Biochemist: The target is a DUF3574 domain-containing protein: MKKLLTLLVLFLGLGMANAQNEKFNTFYIYNFINTSDAKTAVFTPIVTIQVENADNSEVRHEIHNQFTAYLKDYVKKKMGIDGVATFGRGEVWLRSVELDREEELAYTAKYQKDKKILFTGSDFDFKFVNPKK

The starting binder is this nanobody: EVQLVESGGGVVQPGGSLRLSCAASGFILSNYRTYWYRQAAGIERELIASISSRGWIYYVDSVKGRFTISRDNSENTMYLQMNSLRAEDTGLYYCAAKIRHGGYSDFYWGQGTLVTVSS

The two are predicted to dock like this:
Amino acid sequence: MKKLLTLLVLFLGLGMANAQNEKFNTFYIYNFINTSDAKTAVFTPIVTIQVENADNSEVRHEIHNQFTAYLKDYVKKKMGIDGVATFGRGEVWLRSVELDREEELAYTAKYQKDKKILFTGSDFDFKFVNPKK
Amino acid sequence: EVQLVESGGGVVQPGGSLRLSCAASGFILSNYRTYWYRQAAGIERELIASISSRGWIYYVDSVKGRFTISRDNSENTMYLQMNSLRAEDTGLYYCAAKIRHGGYSDFYWGQGTLVTVSS
Repeated sequence: MKKLLTLLVLFLGLGMANAQNEKFNTFYIYNFINTSDAKTAVFTPIVTIQVENADNSEVRHEIHNQFTAYLKDYVKKKMGIDGVATFGRGEVWLRSVELDREEELAYTAKYQKDKKILFTGSDFDFKFVNPKK
Repeated sequence: EVQLVESGGGVVQPGGSLRLSCAASGFILSNYRTYWYRQAAGIERELIASISSRGWIYYVDSVKGRFTISRDNSENTMYLQMNSLRAEDTGLYYCAAKIRHGGYSDFYWGQGTLVTVSS
């Protein structure tokens, strides 16, 4: 009885702790877009998005889709660039997004010396529109 | 199916050492950025170390010089060597992987392994 109850509490505790203790209301995302000739990359800042259930897969998918579309439109209209966006680089852990962006910038600068790095301007103003709960 | 399984946690005295392992299945561990997080009671999970697919390594300042992250690609396993352990290192240690799916990435987590540093 004691060993069975102990095992049951451990399994329930782990499952319930994961579900109850990990609430996310903030999503962090950046991306970059390469020109078709691969000689230029345009990087965004890290954008902070306040949204309920930020770790939900449907919410994440929608944020990534809207962000990528916004970036493609931004660089075309504001910078005259037709480019190929990379996959979205966002998630609920700010430090993970920071490390990813830092590495991509450093890697490009160190190992792709002929590639020009540009940044979106202060008019980069992405707003997430949550389609529904 | 993506799985991450931690092992190697236990009880150790201050100043002691432990080596944690994170065995991965369902993906090639070295193709993605992978992480060690820890969580003390009542505190949010804290990123403590990571290694990118390119081999770039990060440590949080509180563990720098004491902890070493590494990979063994032939075993599809990541390690955290923890030396000079302190009471504040007590917590549940998770490994995680950031895995790409089309146009986005998701985090996958292990179940955690408990590290207790006490006299």

All structures and binding effects here are predicted, not measured, and may be mistaken.

What happens in the first trial, with S52A and R54Y?

Structural biologist: Both sit in the binder's CDR2 loop. S52 hydrogen-bonds to target E103, while R54 forms salt bridges with target E103 and E104 and rests against Y107. The modelled interface deteriorates sharply, leaving no reliable binding pose. Removing polar partners from an acidic patch is the likely cause, though the mutations' effects can't be separated.

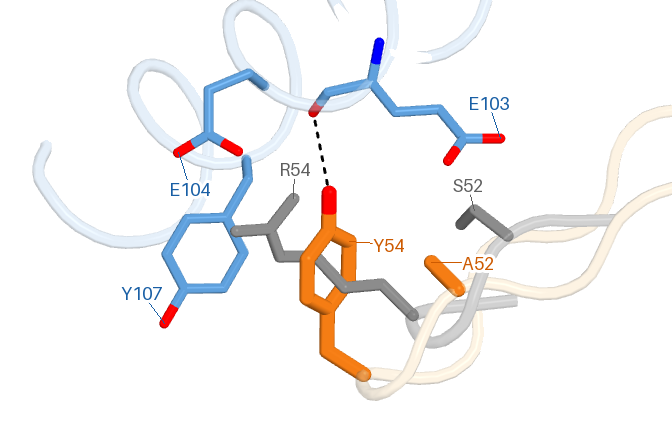
S52A and R54Y, with old side chains gray, new ones orange, and target E103, E104 and Y107 blue. Only one of the repeated predictions is pictured each time, with dashes for its possible hydrogen bonds; some don't hold up in repeat predictions, and the text doesn't count them.

Biochemist: What about Y35A with R54I?

Structural biologist: Y35, in CDR1, lies against target S96 and hydrogen-bonds to it; R54 serves the acidic patch. The calculation strongly disfavors the pair and cannot place the binder with confidence. Neither replacement has a polar side chain, which may be why.

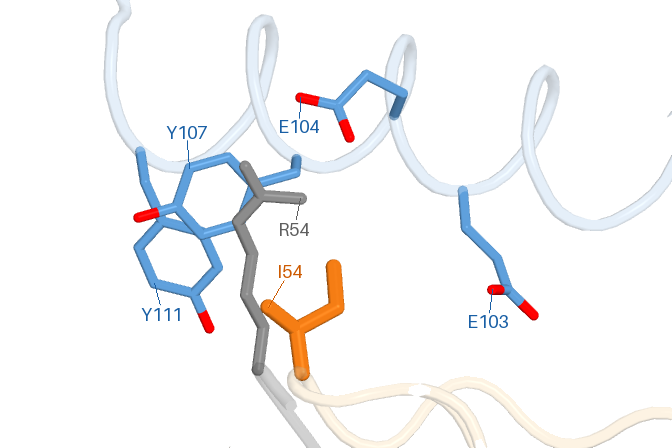
R54I beside target E103, E104, Y107 and Y111.

Biochemist: And S52N alone?

Structural biologist: This replaces the serine bonded to target E103, and the modelled interface holds about level. Asparagine makes that hydrogen bond too, which probably suffices. Binder W56 gains contact with target Y111, while R33 leaves target L99 and R54 loses its bridge to E103. The starting design stays.

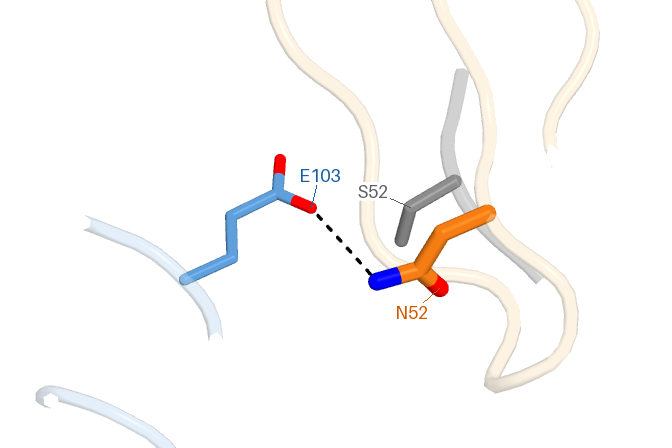
S52N beside target E103.

Biochemist: How do R100Y and G102Q fare?

Structural biologist: In CDR3, R100 leans on target F87, which G102 only grazes. The calculation has no real preference, so neither is kept. Y100 hydrogen-bonds to target D100, Q102 brushes target H61, and framework L92 meets target F11. New contacts evidently need not add up to a gain.

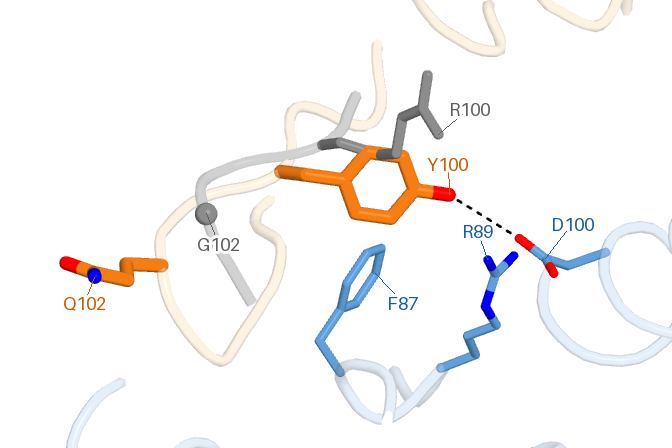
R100Y and G102Q near target F87, R89 and D100.

Biochemist: What comes of I28T with Y58W?

Structural biologist: I28 in CDR1 has no lasting target contact, and Y58 in CDR2 rests on target L99. The modelled interface improves, making this the best design so far. T28 is also unengaged, while W58 spans target R95 and L99. The broader ring may cover that helix better, but neither mutation is tested alone.

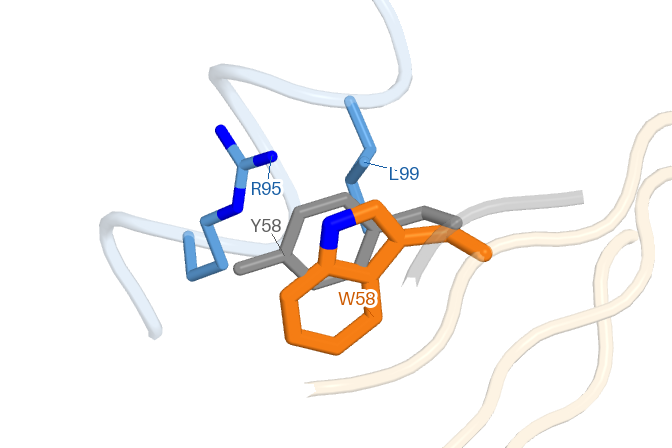
Y58W beside target R95 and L99.

Biochemist: From there, what do S52Y and W58D do?

Structural biologist: S52 bonds to target E103, and W58 covers target R95 and L99. This variant is heavily disfavored by the calculation, with no dependable pose. Tyrosine may crowd the serine's site, and aspartate offers little nonpolar surface to a leucine.

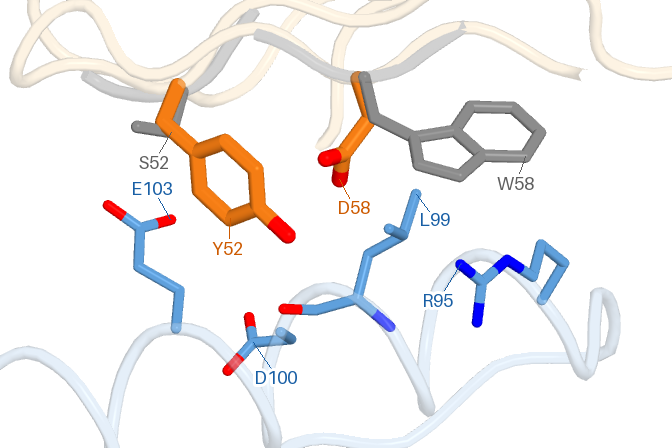
S52Y and W58D laid onto the earlier design's pose, with target R95, L99, D100 and E103.

Biochemist: And R33G together with R100Y?

Structural biologist: R33, in CDR1, touches target L99 and forms a salt bridge with E103; R100 lies on target F87. The modelled interface deteriorates. G33 makes no stable contact, and Y100 merely skims target F87, G88, R89 and D100. Binder R54 still touches target E103 but loses that bridge, and Y35 loses its packing against target S96. Since R100Y is tolerated alongside G102Q, suspicion falls on R33G.

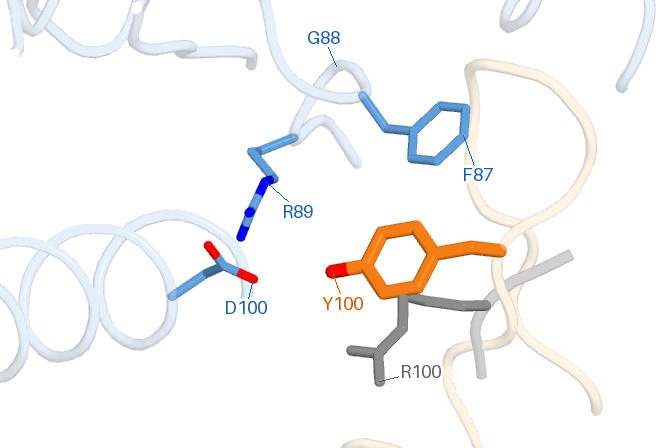
R100Y near target F87, G88, R89 and D100.

Biochemist: What about W58Y with F107M?

Structural biologist: W58 covers target R95 and L99, while F107 in CDR3 sits against target E91, W93 and S96. The modelled interface is about as good as before, and neither mutation carries forward. Y58 keeps both partners, so reaching target R95 doesn't require tryptophan. M107 retains only W93, perhaps offset by new hydrogen bonds from binder Y94 to the target's G15 backbone and from binder K98 to target S96.

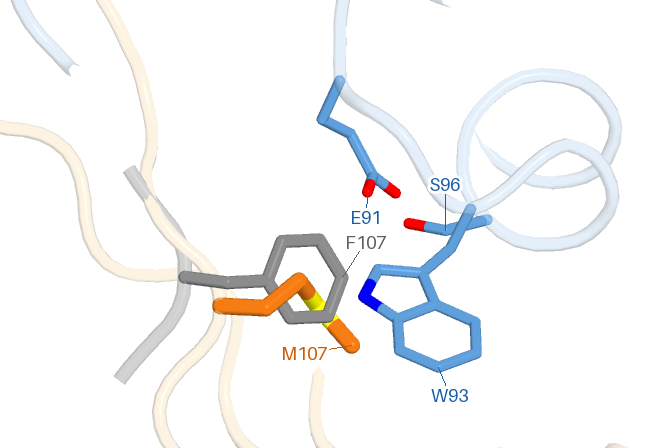
F107M beside target E91, W93 and S96.

Biochemist: What does G103V do?

Structural biologist: This CDR3 glycine shares a backbone-to-backbone hydrogen bond with target G88. Valine is neither favored nor disfavored by the calculation, so glycine stays. The bond survives, presumably because it needs no particular side chain and valine fits.

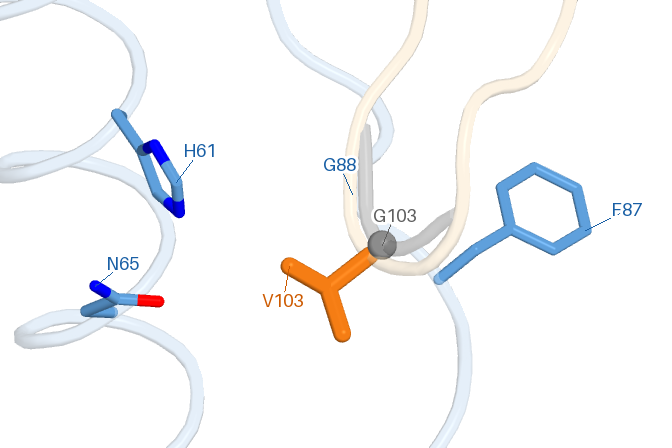
G103V near target H61, N65, F87 and G88.

Biochemist: And F107M by itself?

Structural biologist: The ring touches target E91, W93 and S96. With methionine, the modelled interface neither improves nor deteriorates appreciably, and the mutation isn't kept. M107 contacts only E91, suggesting the ring is dispensable.

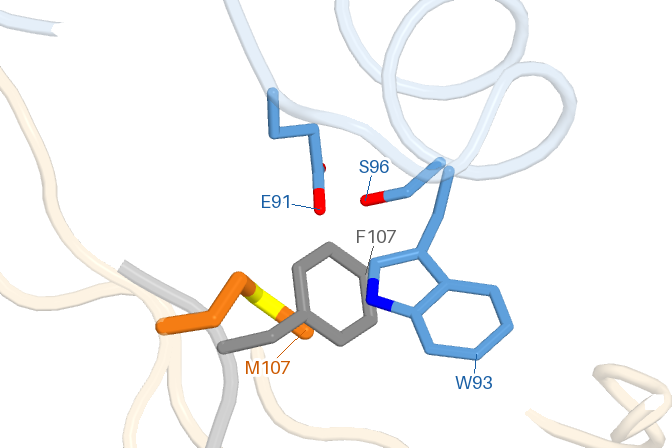
F107M with target E91, W93 and S96.

Biochemist: How about R100V and Y104S?

Structural biologist: R100 rests on target F87, and Y104, also in CDR3, on target H61 and H64. The pair is favored by the calculation and joins the best design so far. V100 contacts target F87 and G88; S104 keeps both histidines and adds a hydrogen bond to H64. Binder S105 now bonds to target R60, and binder K98 trades salt bridges with target E91 and D100 for a bond to the G88 backbone. Smaller side chains may let the loop settle closer, though either mutation could be responsible.

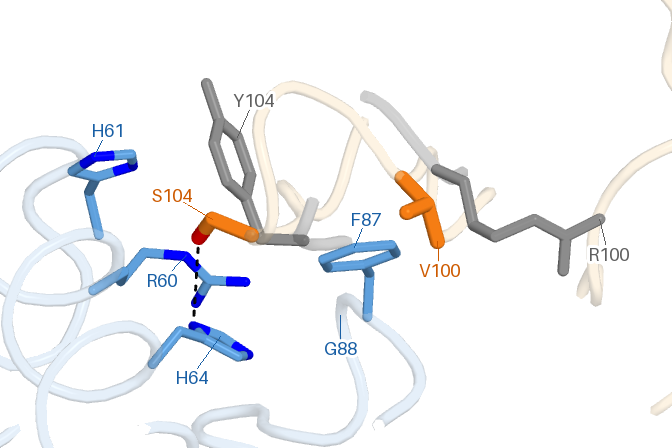
R100V and Y104S among target R60, H61, H64, F87 and G88.

Biochemist: What follows from R54I with S105T?

Structural biologist: R54 engages target E103, E104 and Y107. S105, in CDR3, hydrogen-bonds to target R60 and the G90 backbone and nestles against G88. The modelled interface deteriorates badly, and no trustworthy pose emerges. Losing the arginine's charge is again plausible, but threonine's extra methyl could also crowd the loop.

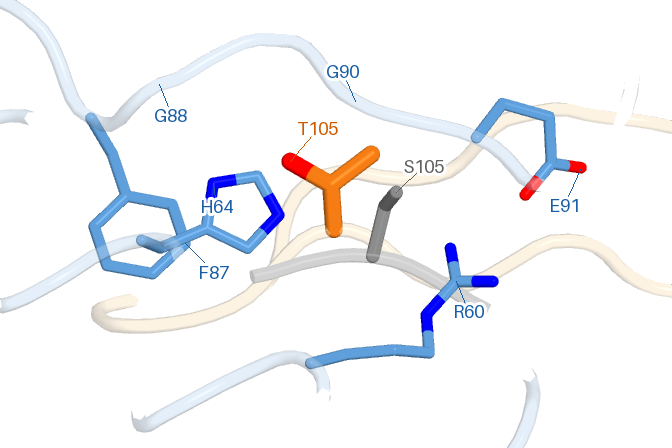
S105T among target R60, H64, F87, G88, G90 and E91.

Biochemist: And R33N with V100S?

Structural biologist: R33 contacts target L99 and E103, and V100 target F87 and G88. The calculation disfavors this by a wide margin. N33 only grazes target D100, and S100 has no steady partner. Binder F107 picks up target S96, but binder Y35, K98 and S105 each lose a hydrogen bond. Both replacements probably give up useful contacts, one a salt bridge and the other nonpolar packing.

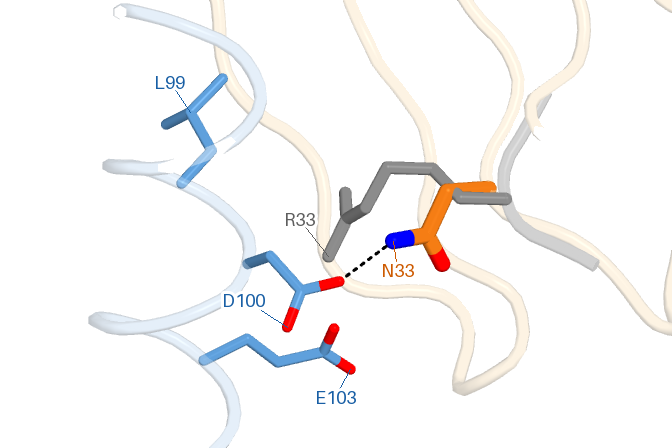
R33N near target L99, D100 and E103.

Biochemist: What does F107M do in the current design?

Structural biologist: Here F107 lies against target E91 and W93. The modelled interface improves, giving a new best design so far. M107 keeps both partners, and framework R45 reaches target A19. Binder K98 regains its bridge to target E91, although it loses its G88 bond and approaches the like-charged R60. This mutation makes no difference earlier, so flexible methionine may specifically suit the loop carrying V100 and S104; the contacts alone don't settle it.

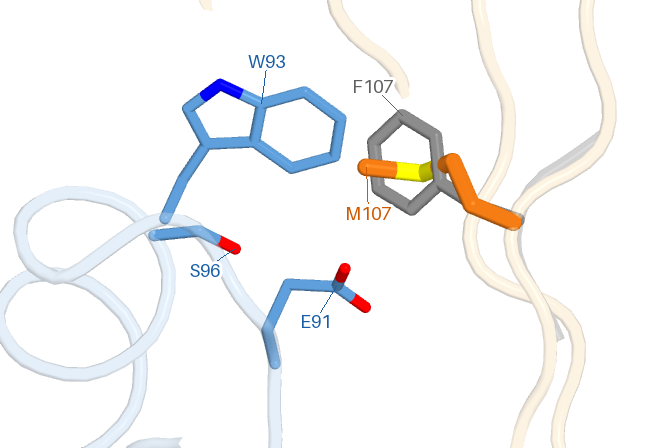
F107M next to target E91, W93 and S96.

Biochemist: What about Y35R and R54Y?

Structural biologist: Y35 bonds to target S96, and R54 bridges to target E103 and E104. The result is strongly disfavored by the calculation, with the binder's placement uncertain. An arginine at 35 apparently cannot make up for those lost interactions.

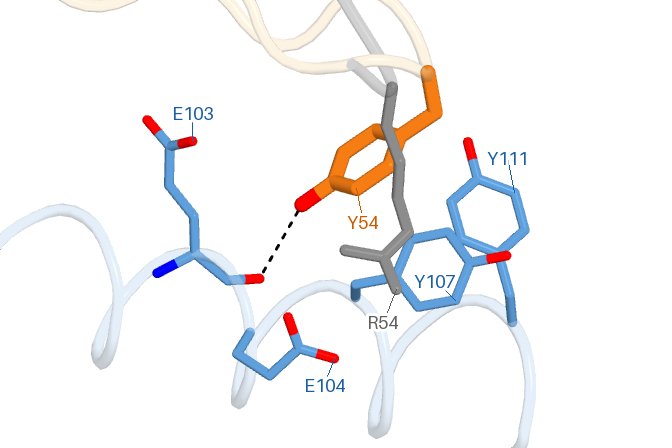
R54Y beside target E103, E104, Y107 and Y111.

Biochemist: And W56Y with S104Y?

Structural biologist: W56, in CDR2, covers target E103 and A106; S104 touches target H61 and bonds to H64. The modelled interface deteriorates greatly. Y56 contacts target E103 and Y107, while Y104 keeps the histidines without the hydrogen bond. Binder R45 leaves target A19, and K98 loses its bond to target G90. That fits a preference for serine at 104, though the smaller ring at 56 may contribute.

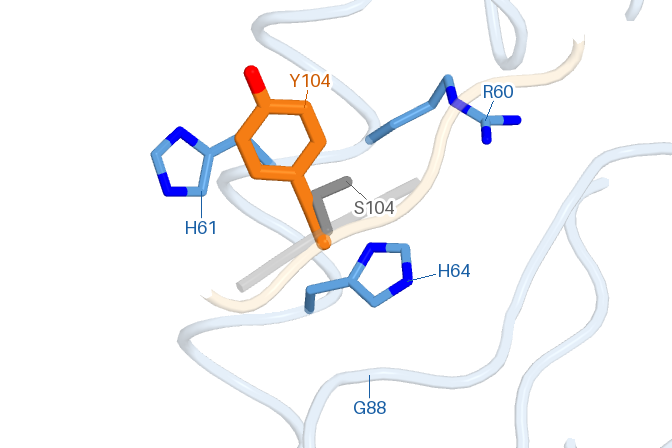
S104Y near target R60, H61, H64 and G88.

Biochemist: How does G103Y fare?

Structural biologist: In this design, G103 only brushes target H64, F87 and G88. Tyrosine is heavily disfavored by the calculation. It makes a backbone hydrogen bond with G88, but binder S105 loses its packing there. Valine is tolerated in the earlier loop, so the larger ring may disturb this one, though the contacts hardly explain so large a drop.

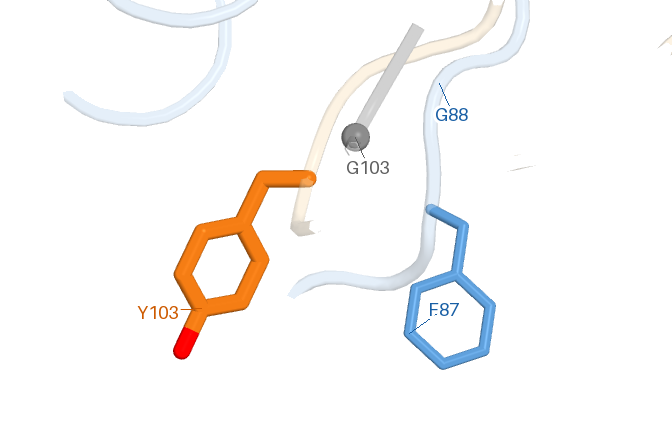
G103Y beside target F87 and G88.

Biochemist: Which design is best overall?

Structural biologist: The one carrying I28T, Y58W, R100V, Y104S and F107M, whose interface is confidently modelled and greatly improved over the start: EVQLVESGGGVVQPGGSLRLSCAASGFTLSNYRTYWYRQAAGIERELIASISSRGWIWYVDSVKGRFTISRDNSENTMYLQMNSLRAEDTGLYYCAAKIVHGGSSDMYWGQGTLVTVSS

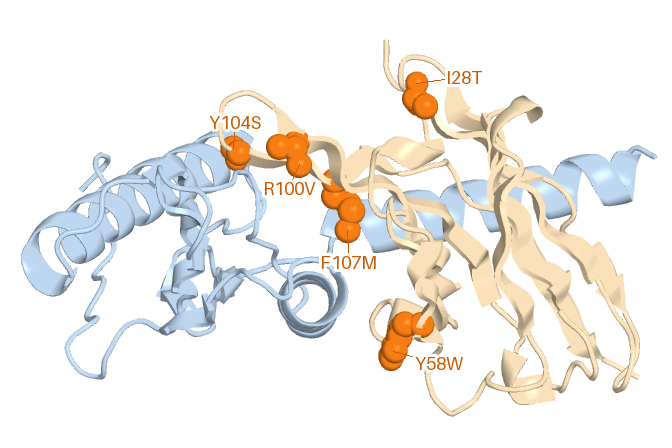
The whole final complex, with the target pale blue, the binder pale orange and side chains that differ from the start as orange spheres.

Biochemist: So what does this target want from a binder?

Structural biologist: The predictions favor arginines at binder positions 33 and 54, facing the target's acidic E103 and E104 patch, with a small hydrogen-bonding residue at 52. Every variant lacking either arginine is disfavored, though each carries a second mutation. Binder aromatics at 35, 56 and 58 cover the helix running through target R95, S96, L99 and A106, while framework Y37 and W109 meet target W93.

In CDR3, they favor compact side chains: valine at 100 against target F87, and serines at 104 and 105 bonding to target H64 and R60, beside binder D106's salt bridge to R60. Methionine at 107, against target E91 and W93, is favored only with that compact loop. They argue against stripping the arginines, putting bulky rings at 52 or 103, or placing an acid at 58, although of these only the ring at 103 is tested alone.